A tryptophan on a helix, with an arginine one turn away, is the landmark of this site on a GIY-YIG nuclease family protein from Rhodobacterales. Alanines and leucines surround it, and a glutamate-rich strand lies alongside.

The target sequence: MIDKRTARAAYKEAPDRWVIYAARTGGQCWVGATPNLHAAENRLTFQLKMKSCTVPGMQTAHDGNLTVEALEELDATLGPLARQDAVKSLRAAWAERLGATAMTR

The starting binder, a nanobody: QVQLQESGGGSVQAGGSLRLSCVASGSLFNIVFLDWYRQAPGKQRELVAGITRQGITTYGDFVKGRFTISRDNAKNTVYLQMDSLKPEDTAVYYCAASELTESFELYRYWGHGTQVTVSS

The two are predicted to dock like this:
């Protein structure tokens, strides 16, 4: 359950909070990274509804339900290049741990 | 460099409990995963439980709620509480730490292991 005291920041112009996340639909799992988890969830939900999702295998697997959850927050002090490298490694590590497909975006 | 010291292993009857500890020392700044693995004779090493520095936990399917991983950040110690132990839990249990290096590659350090033996 998201703490209500942080919902206002996440709602309007939440600062970037890079996370590794899991998206699940149709019994399959994908691991991605995003600066805004709610925005990523909204985008995937919309794309799946409009049958325009380009995440490999996700549209085909979609069963009408999508869950998205954070797995890990990245160190907020990382610069952009360091963050990009950390995302690549952590996304791959999480995908391996969960038996999931790593998203390239 | 990271140093890991396990303790708390031993022999126990089936249905019993043990608490394993792993003290991590050295540069923990970049450690992203702290895990317990186990290896029984003739078997592959397998993940038992892991915890991230944010406290996110992962468990092997065989655990089925019997084990609990936790950490004490003040002591740099990770615990594995093992309840309802079965003979098939007999193995050497290893603490492992995964470092995200300065080149942003994952590198894993291992402890020496602690024996857990569960008798019928």
């Amino acid at each position: 359950m998201i703490d209500k005291r942080t919902a206002r920041a996440a709602y309007k112009e939440a600062p970037d909070r890079w996370v590794i996340y899991a998206a699940r639909t149709g019994g399959q799992c994908w691991v991605g990274a995003t600066p805004n988890l709610h925005a990523a969830e909204n985008r995937l939900t919309f794309q799946l509804k409009m049958k325009s999702c380009t995440v490999p295998g996700m549209q085909t697997a979609h069963d009408g339900n999508l869950t998205v959850e954070a797995l890990e927050e990245l160190d907020a002090t990382l610069g952009p290049l360091a963050r990009q490298d950390a995302v690549k490694s952590l996304r791959a590590a999480w995908a391996e741990r969960l038996g999931a497909t790593a998203m390239t975006r | 460099q990271v140093q890991l010291q396990e303790s708390g292993g031993g022999s126990v009857q089936a249905g019993g409990s043990l608490r394993l500890s792993c003290v991590a020392s050295g540069s923990l700044f970049n450690i992203v995963f702290l895990d317990w693995y186990r290896q029984a004779p003739g078997k592959q090493r397998e993940l038992v439980a892991g915890i991230t520095r944010q406290g996110i936990t992962t468990y092997g399917d065989f655990v089925k709620g019997r084990f609990t991983i936790s950490r004490d950040n003040a002591k740099n110690t990770v615990y594995l509480q093992m309840d309802s132990l079965k003979p098939e839990d007999t193995a050497v249990y290893y603490c492992a730490a995964s470092e995200l290096t300065e080149s942003f590659e994952l590198y894993r350090y291992w402890g020496h292991g602690t024996q857990v033996t569960v008798s019928s």

All structures and outcomes here are computed, and no experiment backs them. Numbering is sequential along each chain, with no antibody scheme; residues named between 70 and 98 are the target's, and the rest are the binder's.

At the start, binder F33 lies against that tryptophan, W94, and binder D35 forms a salt bridge with the arginine, R97. Each round changes the best design so far, the incumbent, and is judged against it.

Round 1 changes I to A at position 56 in CDR2 and L to I at position 106 in CDR3. The old residues touch target L71 and A93, respectively. When you put both changes into the binder, predicted affinity rises, and this becomes the incumbent. The pose shifts: A56 meets E72, I106 meets E96, and binder T52 hydrogen-bonds to E72, while F104 leaves A82, D85 and A86. A smaller residue may let CDR2 settle against the strand, but this round cannot divide the credit.

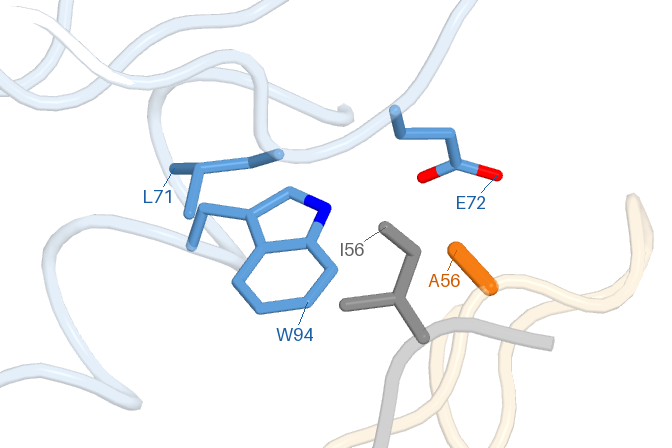
I to A at position 56, with the old side chain gray, the new one orange, and target L71, E72 and W94 blue. Dashes in these pictures mark polar contacts in a single prediction; the text goes by what most predictions agree on, which may be fewer bonds.

Round 2 changes F to V at position 33 in CDR1, where the ring rests against target A93, W94 and R97. Should the binder carry this valine, its predicted affinity falls sharply, so the incumbent stays. No reliable bound arrangement emerges. A short, branched side chain probably cannot span the helix surface that the ring covers.

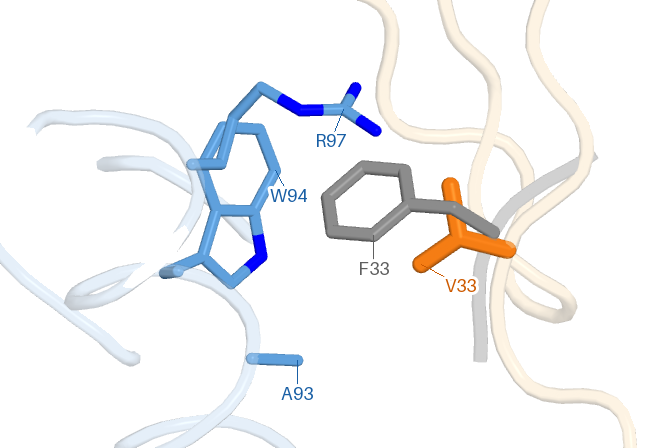
F to V at position 33, overlaid on the earlier pose beside target A93, W94 and R97.

Round 3 changes A to I at position 56, where alanine touches target E72. The predicted outcome for engagement of the target is a loss, and alanine stays. The pose shifts, I56 returns to L71, and the hydrogen bond from binder T52 to E72 disappears. This isolates one change from round 1: with I106 present, alanine is preferred, perhaps because extra bulk alters how the loop sits.

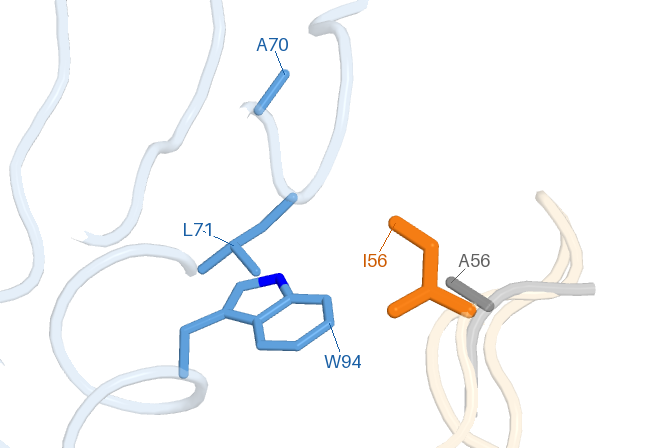
A to I at position 56 near target A70, L71 and W94, with the old binder overlaid on the new pose.

Round 4 changes F to D at position 33 and A to L at position 56. The ring contacts target A93, W94 and R97, and the alanine contacts E72. The affinity prediction is a steep decline from the incumbent, and neither change is kept. The model finds no convincing placement. Putting a charge on a largely nonpolar patch is a plausible cause, though the leucine may contribute.

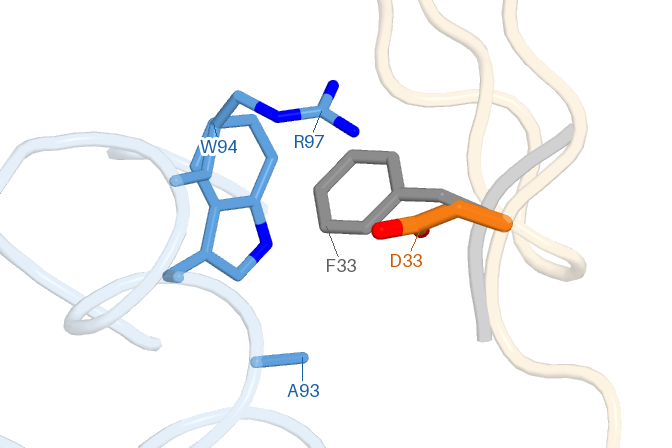
F to D at position 33, overlaid on the earlier pose beside target A93, W94 and R97.

Round 5 changes T to Q at position 58, a CDR2 residue touching target W94. Swapped into the incumbent, the change impairs predicted binding and is dropped. Glutamine keeps the W94 contact and adds a hydrogen bond to R97, while binder I106 gains A93. These contacts look favorable and do not explain the loss.

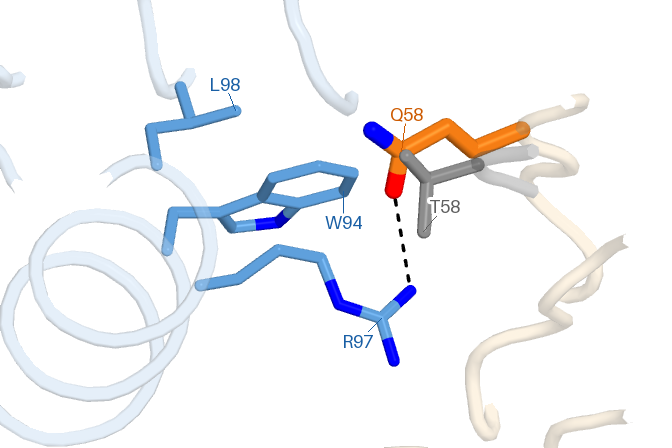
T to Q at position 58, with target W94, R97 and L98.

Round 6 changes F to E at position 33 and I to Y at position 106. F33 covers target A93, W94 and R97, while I106 touches E96. Basically, the pair pushes predicted binding far downward, and the incumbent stands. There is no dependable complex to inspect. Losing the ring may be enough, as in round 2, but the tyrosine's share is unknown.

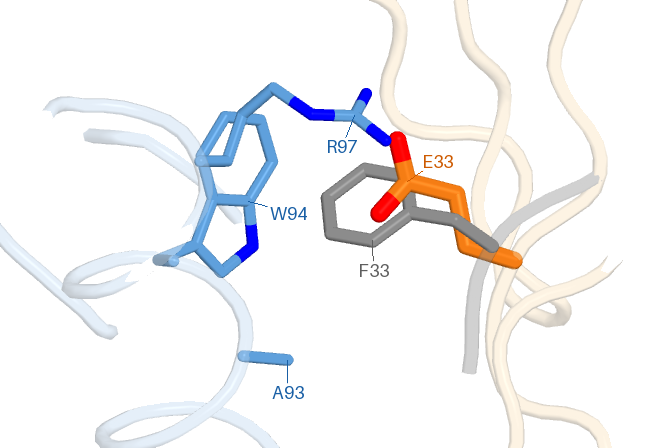
F to E at position 33, overlaid on the earlier pose beside target A93, W94 and R97.

Round 7 changes T to G at position 52 in CDR2. Threonine touches target E72 and W94 and hydrogen-bonds to E72. When you put glycine here, predicted affinity rises, and the change is carried forward. In a shifted pose, G52 only grazes W94 and R97, but binder R53 forms a salt bridge with E72, Q54 hydrogen-bonds to the E73 backbone, and V32 moves from A93 to L90. Glycine's small size and flexibility probably let its neighbors find better partners.

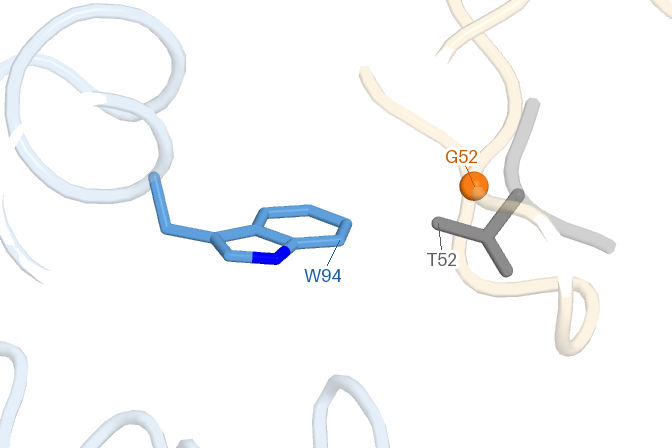
T to G at position 52 near target W94, with the old binder overlaid on the new pose.

Round 8 changes V to Q at position 32 in CDR1, where valine leans on target L90. Should the binder carry glutamine, its affinity is expected to fall, so valine remains. Q32 still reaches L90, and binder R108 gains a salt bridge with E96, but the bridge from R53 to E72 is lost. A polar amide likely suits this leucine surface less well.

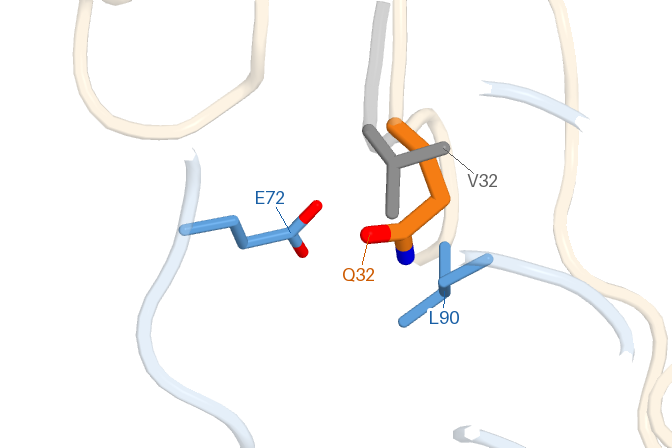
V to Q at position 32, with target E72 and L90.

Round 9 changes I to F at position 51, a CDR2 residue that only brushes target R97. The predicted outcome for engagement is essentially no change, and the incumbent keeps isoleucine. The ring is just as peripheral; elsewhere, binder I106 gains S89 while A56 loses L71 and W94. Added bulk presumably buys little where it scarcely reaches the target.

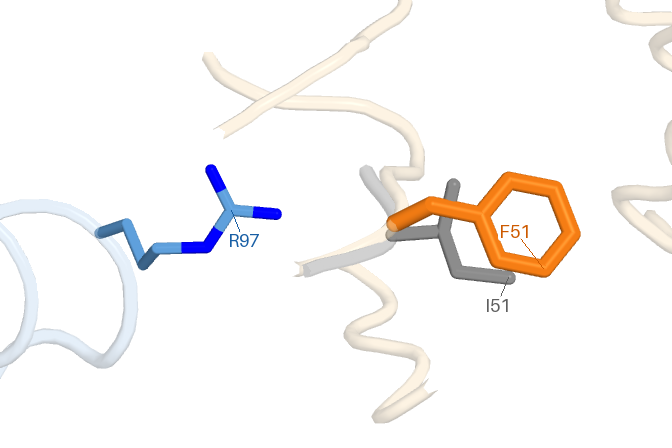
I to F at position 51, with target R97.

Round 10 changes Q to L at position 54 in CDR2. Glutamine lies along target E72 and E73 and hydrogen-bonds to the E73 backbone. The affinity prediction is an improvement over the incumbent, which this design replaces. Leucine gives up that bond and spreads over A70, L71 and E72, while binder F29 gains D75, V32 gains W94 and T58 gains R97. Despite its acidic residues, the strand seems to reward covering its nonpolar portion.

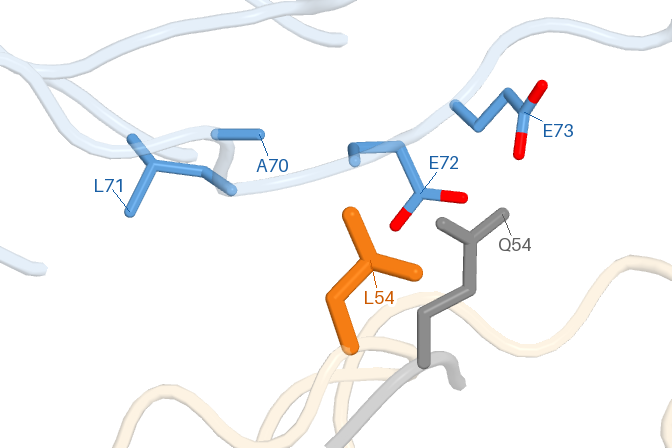
Q to L at position 54, with target A70, L71, E72 and E73.

Round 11 changes F to V at position 104 in CDR3. The ring nestles among target L78, A82, D85 and A86, and the residue makes a backbone hydrogen bond with S89. Swapped into the incumbent, valine impairs modelled binding and is not kept. It retains D85, A86 and the hydrogen bond but misses L78 and A82, suggesting that the ring's reach matters.

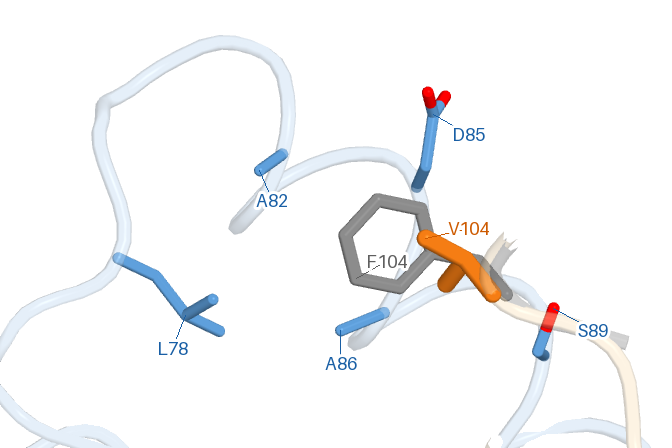
F to V at position 104, with target L78, A82, D85, A86 and S89.

Round 12 changes L to V at position 54, where leucine spans target A70, L71 and E72. Basically, this pushes predicted binding downward, so leucine stays. Valine touches L71 and E73 but leaves A70 and E72. Being nonpolar is apparently insufficient without leucine's length and shape.

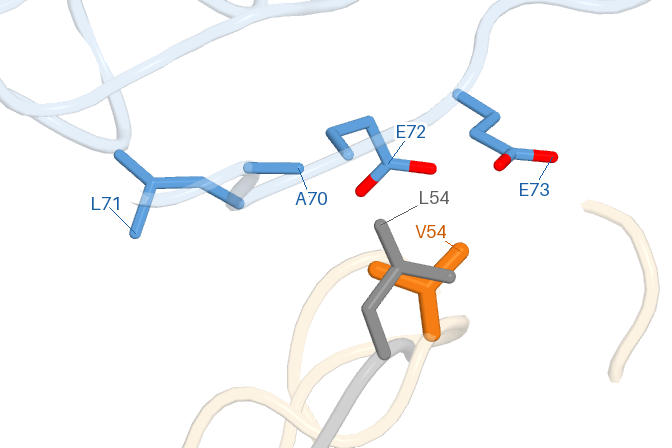
L to V at position 54, with target A70, L71, E72 and E73.

Round 13 changes V to S at position 32, which now contacts both target L90 and W94. When you put serine into the binder, computed affinity falls, and the change is discarded. Serine hydrogen-bonds to E72 but loses both hydrophobic partners. That bond, which competes with water, probably cannot repay the lost packing.

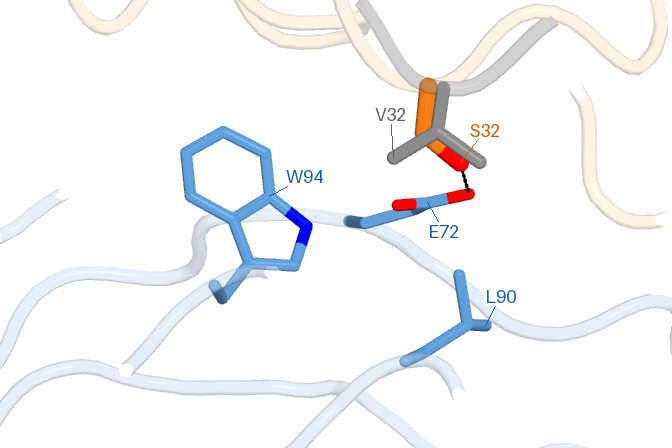
V to S at position 32, with target E72, L90 and W94.

Round 14 changes V to K at position 32, again replacing the side chain against target L90 and W94. Should the binder carry lysine, its predicted affinity falls a long way, and valine is retained. K32 keeps L90, loses W94 and forms a salt bridge with E72, while binder R53 loses its own bridge to that glutamate. The lysine may merely take a neighbor's partner while bringing charge to a nonpolar patch.

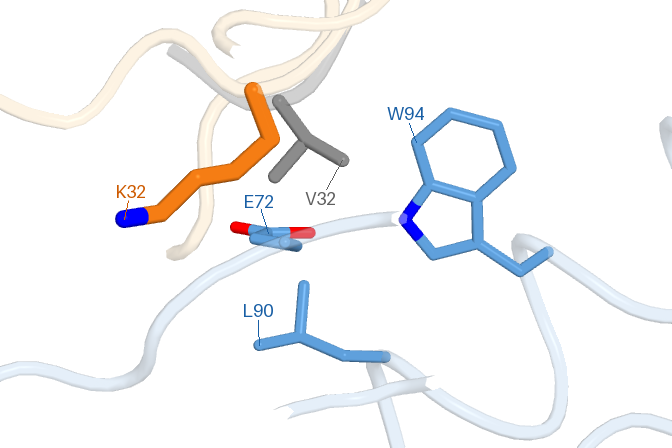
V to K at position 32, with target E72, L90 and W94.

Round 15 changes F to S at position 29 in CDR1, where the ring lies against D75 in a target loop. The predicted outcome for engagement is a loss, so F29 stays. Serine makes no lasting contact, and binder V32 and L47 lose W94 and R97, respectively. The ring may help steady the wider interface from its edge.

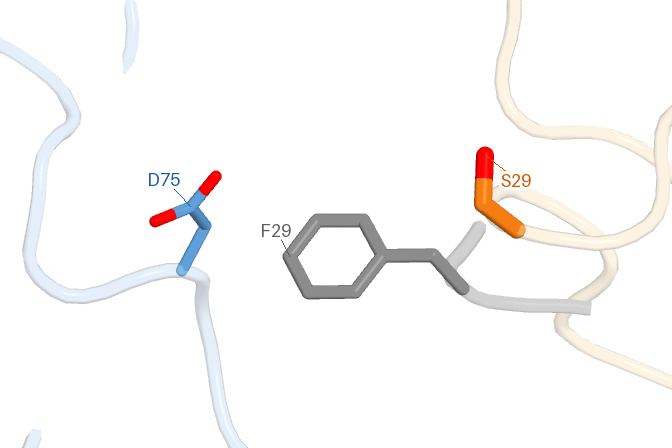
F to S at position 29, with target D75.

Round 16 changes F to Y at position 33 and F to I at position 104. The first ring touches target A93, W94 and R97, and the second L78, A82, D85 and A86. The affinity prediction is a large decline from the incumbent, and both phenylalanines stay. Y33 loses A93, while I104 loses L78 and A82 but keeps the backbone bond with S89. The added hydroxyl and the shorter reach could each hurt, and their effects cannot be separated.

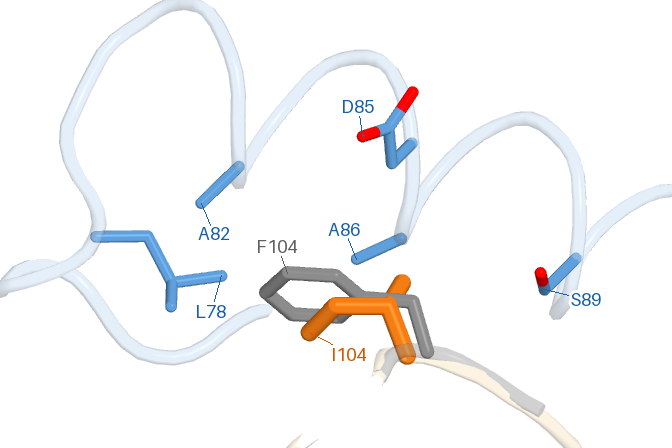
F to I at position 104, with target L78, A82, D85, A86 and S89.

Round 17 changes L to D at position 54, where leucine covers target A70, L71 and E72. Swapped into the incumbent, aspartate severely impairs predicted binding and is rejected. It touches E72 and hydrogen-bonds to the E73 backbone, but abandons A70 and L71 and brings its negative charge close to that of E73. Repulsion and lost packing likely outweigh the bond.

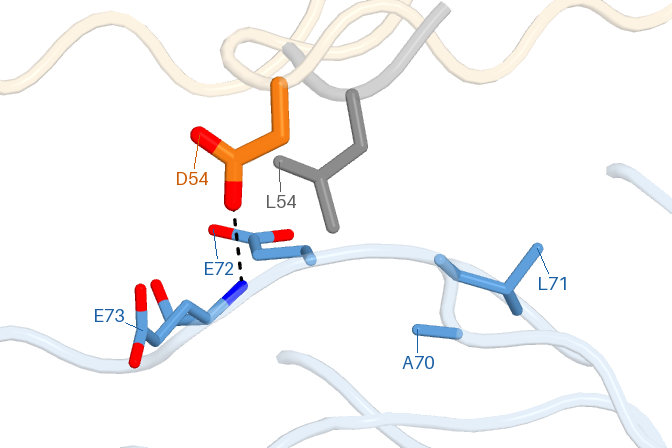
L to D at position 54, with target A70, L71, E72 and E73.

The best design overall comes from round 10: QVQLQESGGGSVQAGGSLRLSCVASGSLFNIVFLDWYRQAPGKQRELVAGIGRLGATTYGDFVKGRFTISRDNAKNTVYLQMDSLKPEDTAVYYCAASELTESFEIYRYWGHGTQVTVSS

It carries T to G at position 52, Q to L at position 54, I to A at position 56 and L to I at position 106. Its interface is modelled with confidence, and its predicted binding is far better than the starting design's.

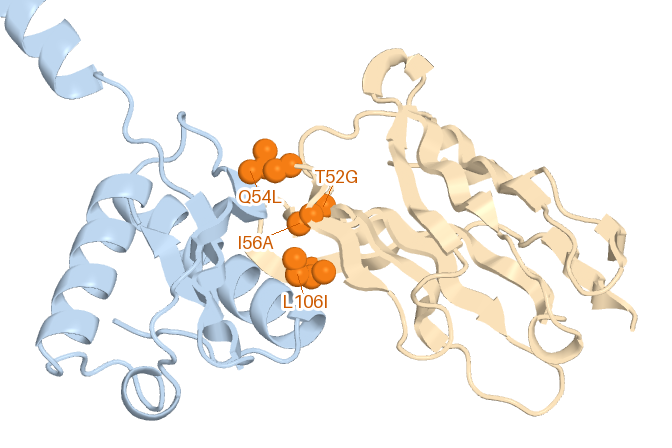
The whole final complex, with the target pale blue, the binder pale orange, and side chains that differ from the start as orange spheres.

For this target, the predictions favor well-fitted hydrophobic side chains on the binder: phenylalanine at 33 against target A93, W94 and R97, another at 104 reaching L78 and A82, and a third at 29 beside D75. They favor a compact valine at 32 on L90 and W94, leucine at 54 along the strand, and small residues at 52 and 56, which seem to give CDR2 room. Salt bridges from binder D35 to R97 and from R53 to E72 accompany this packing, though neither position is tested directly.

The predictions argue against shrinking those rings, especially at 33, against polar or charged residues at 32, and against an acid at 54 beside the target's glutamates. A new hydrogen bond or salt bridge is a poor trade here whenever it costs nonpolar contact.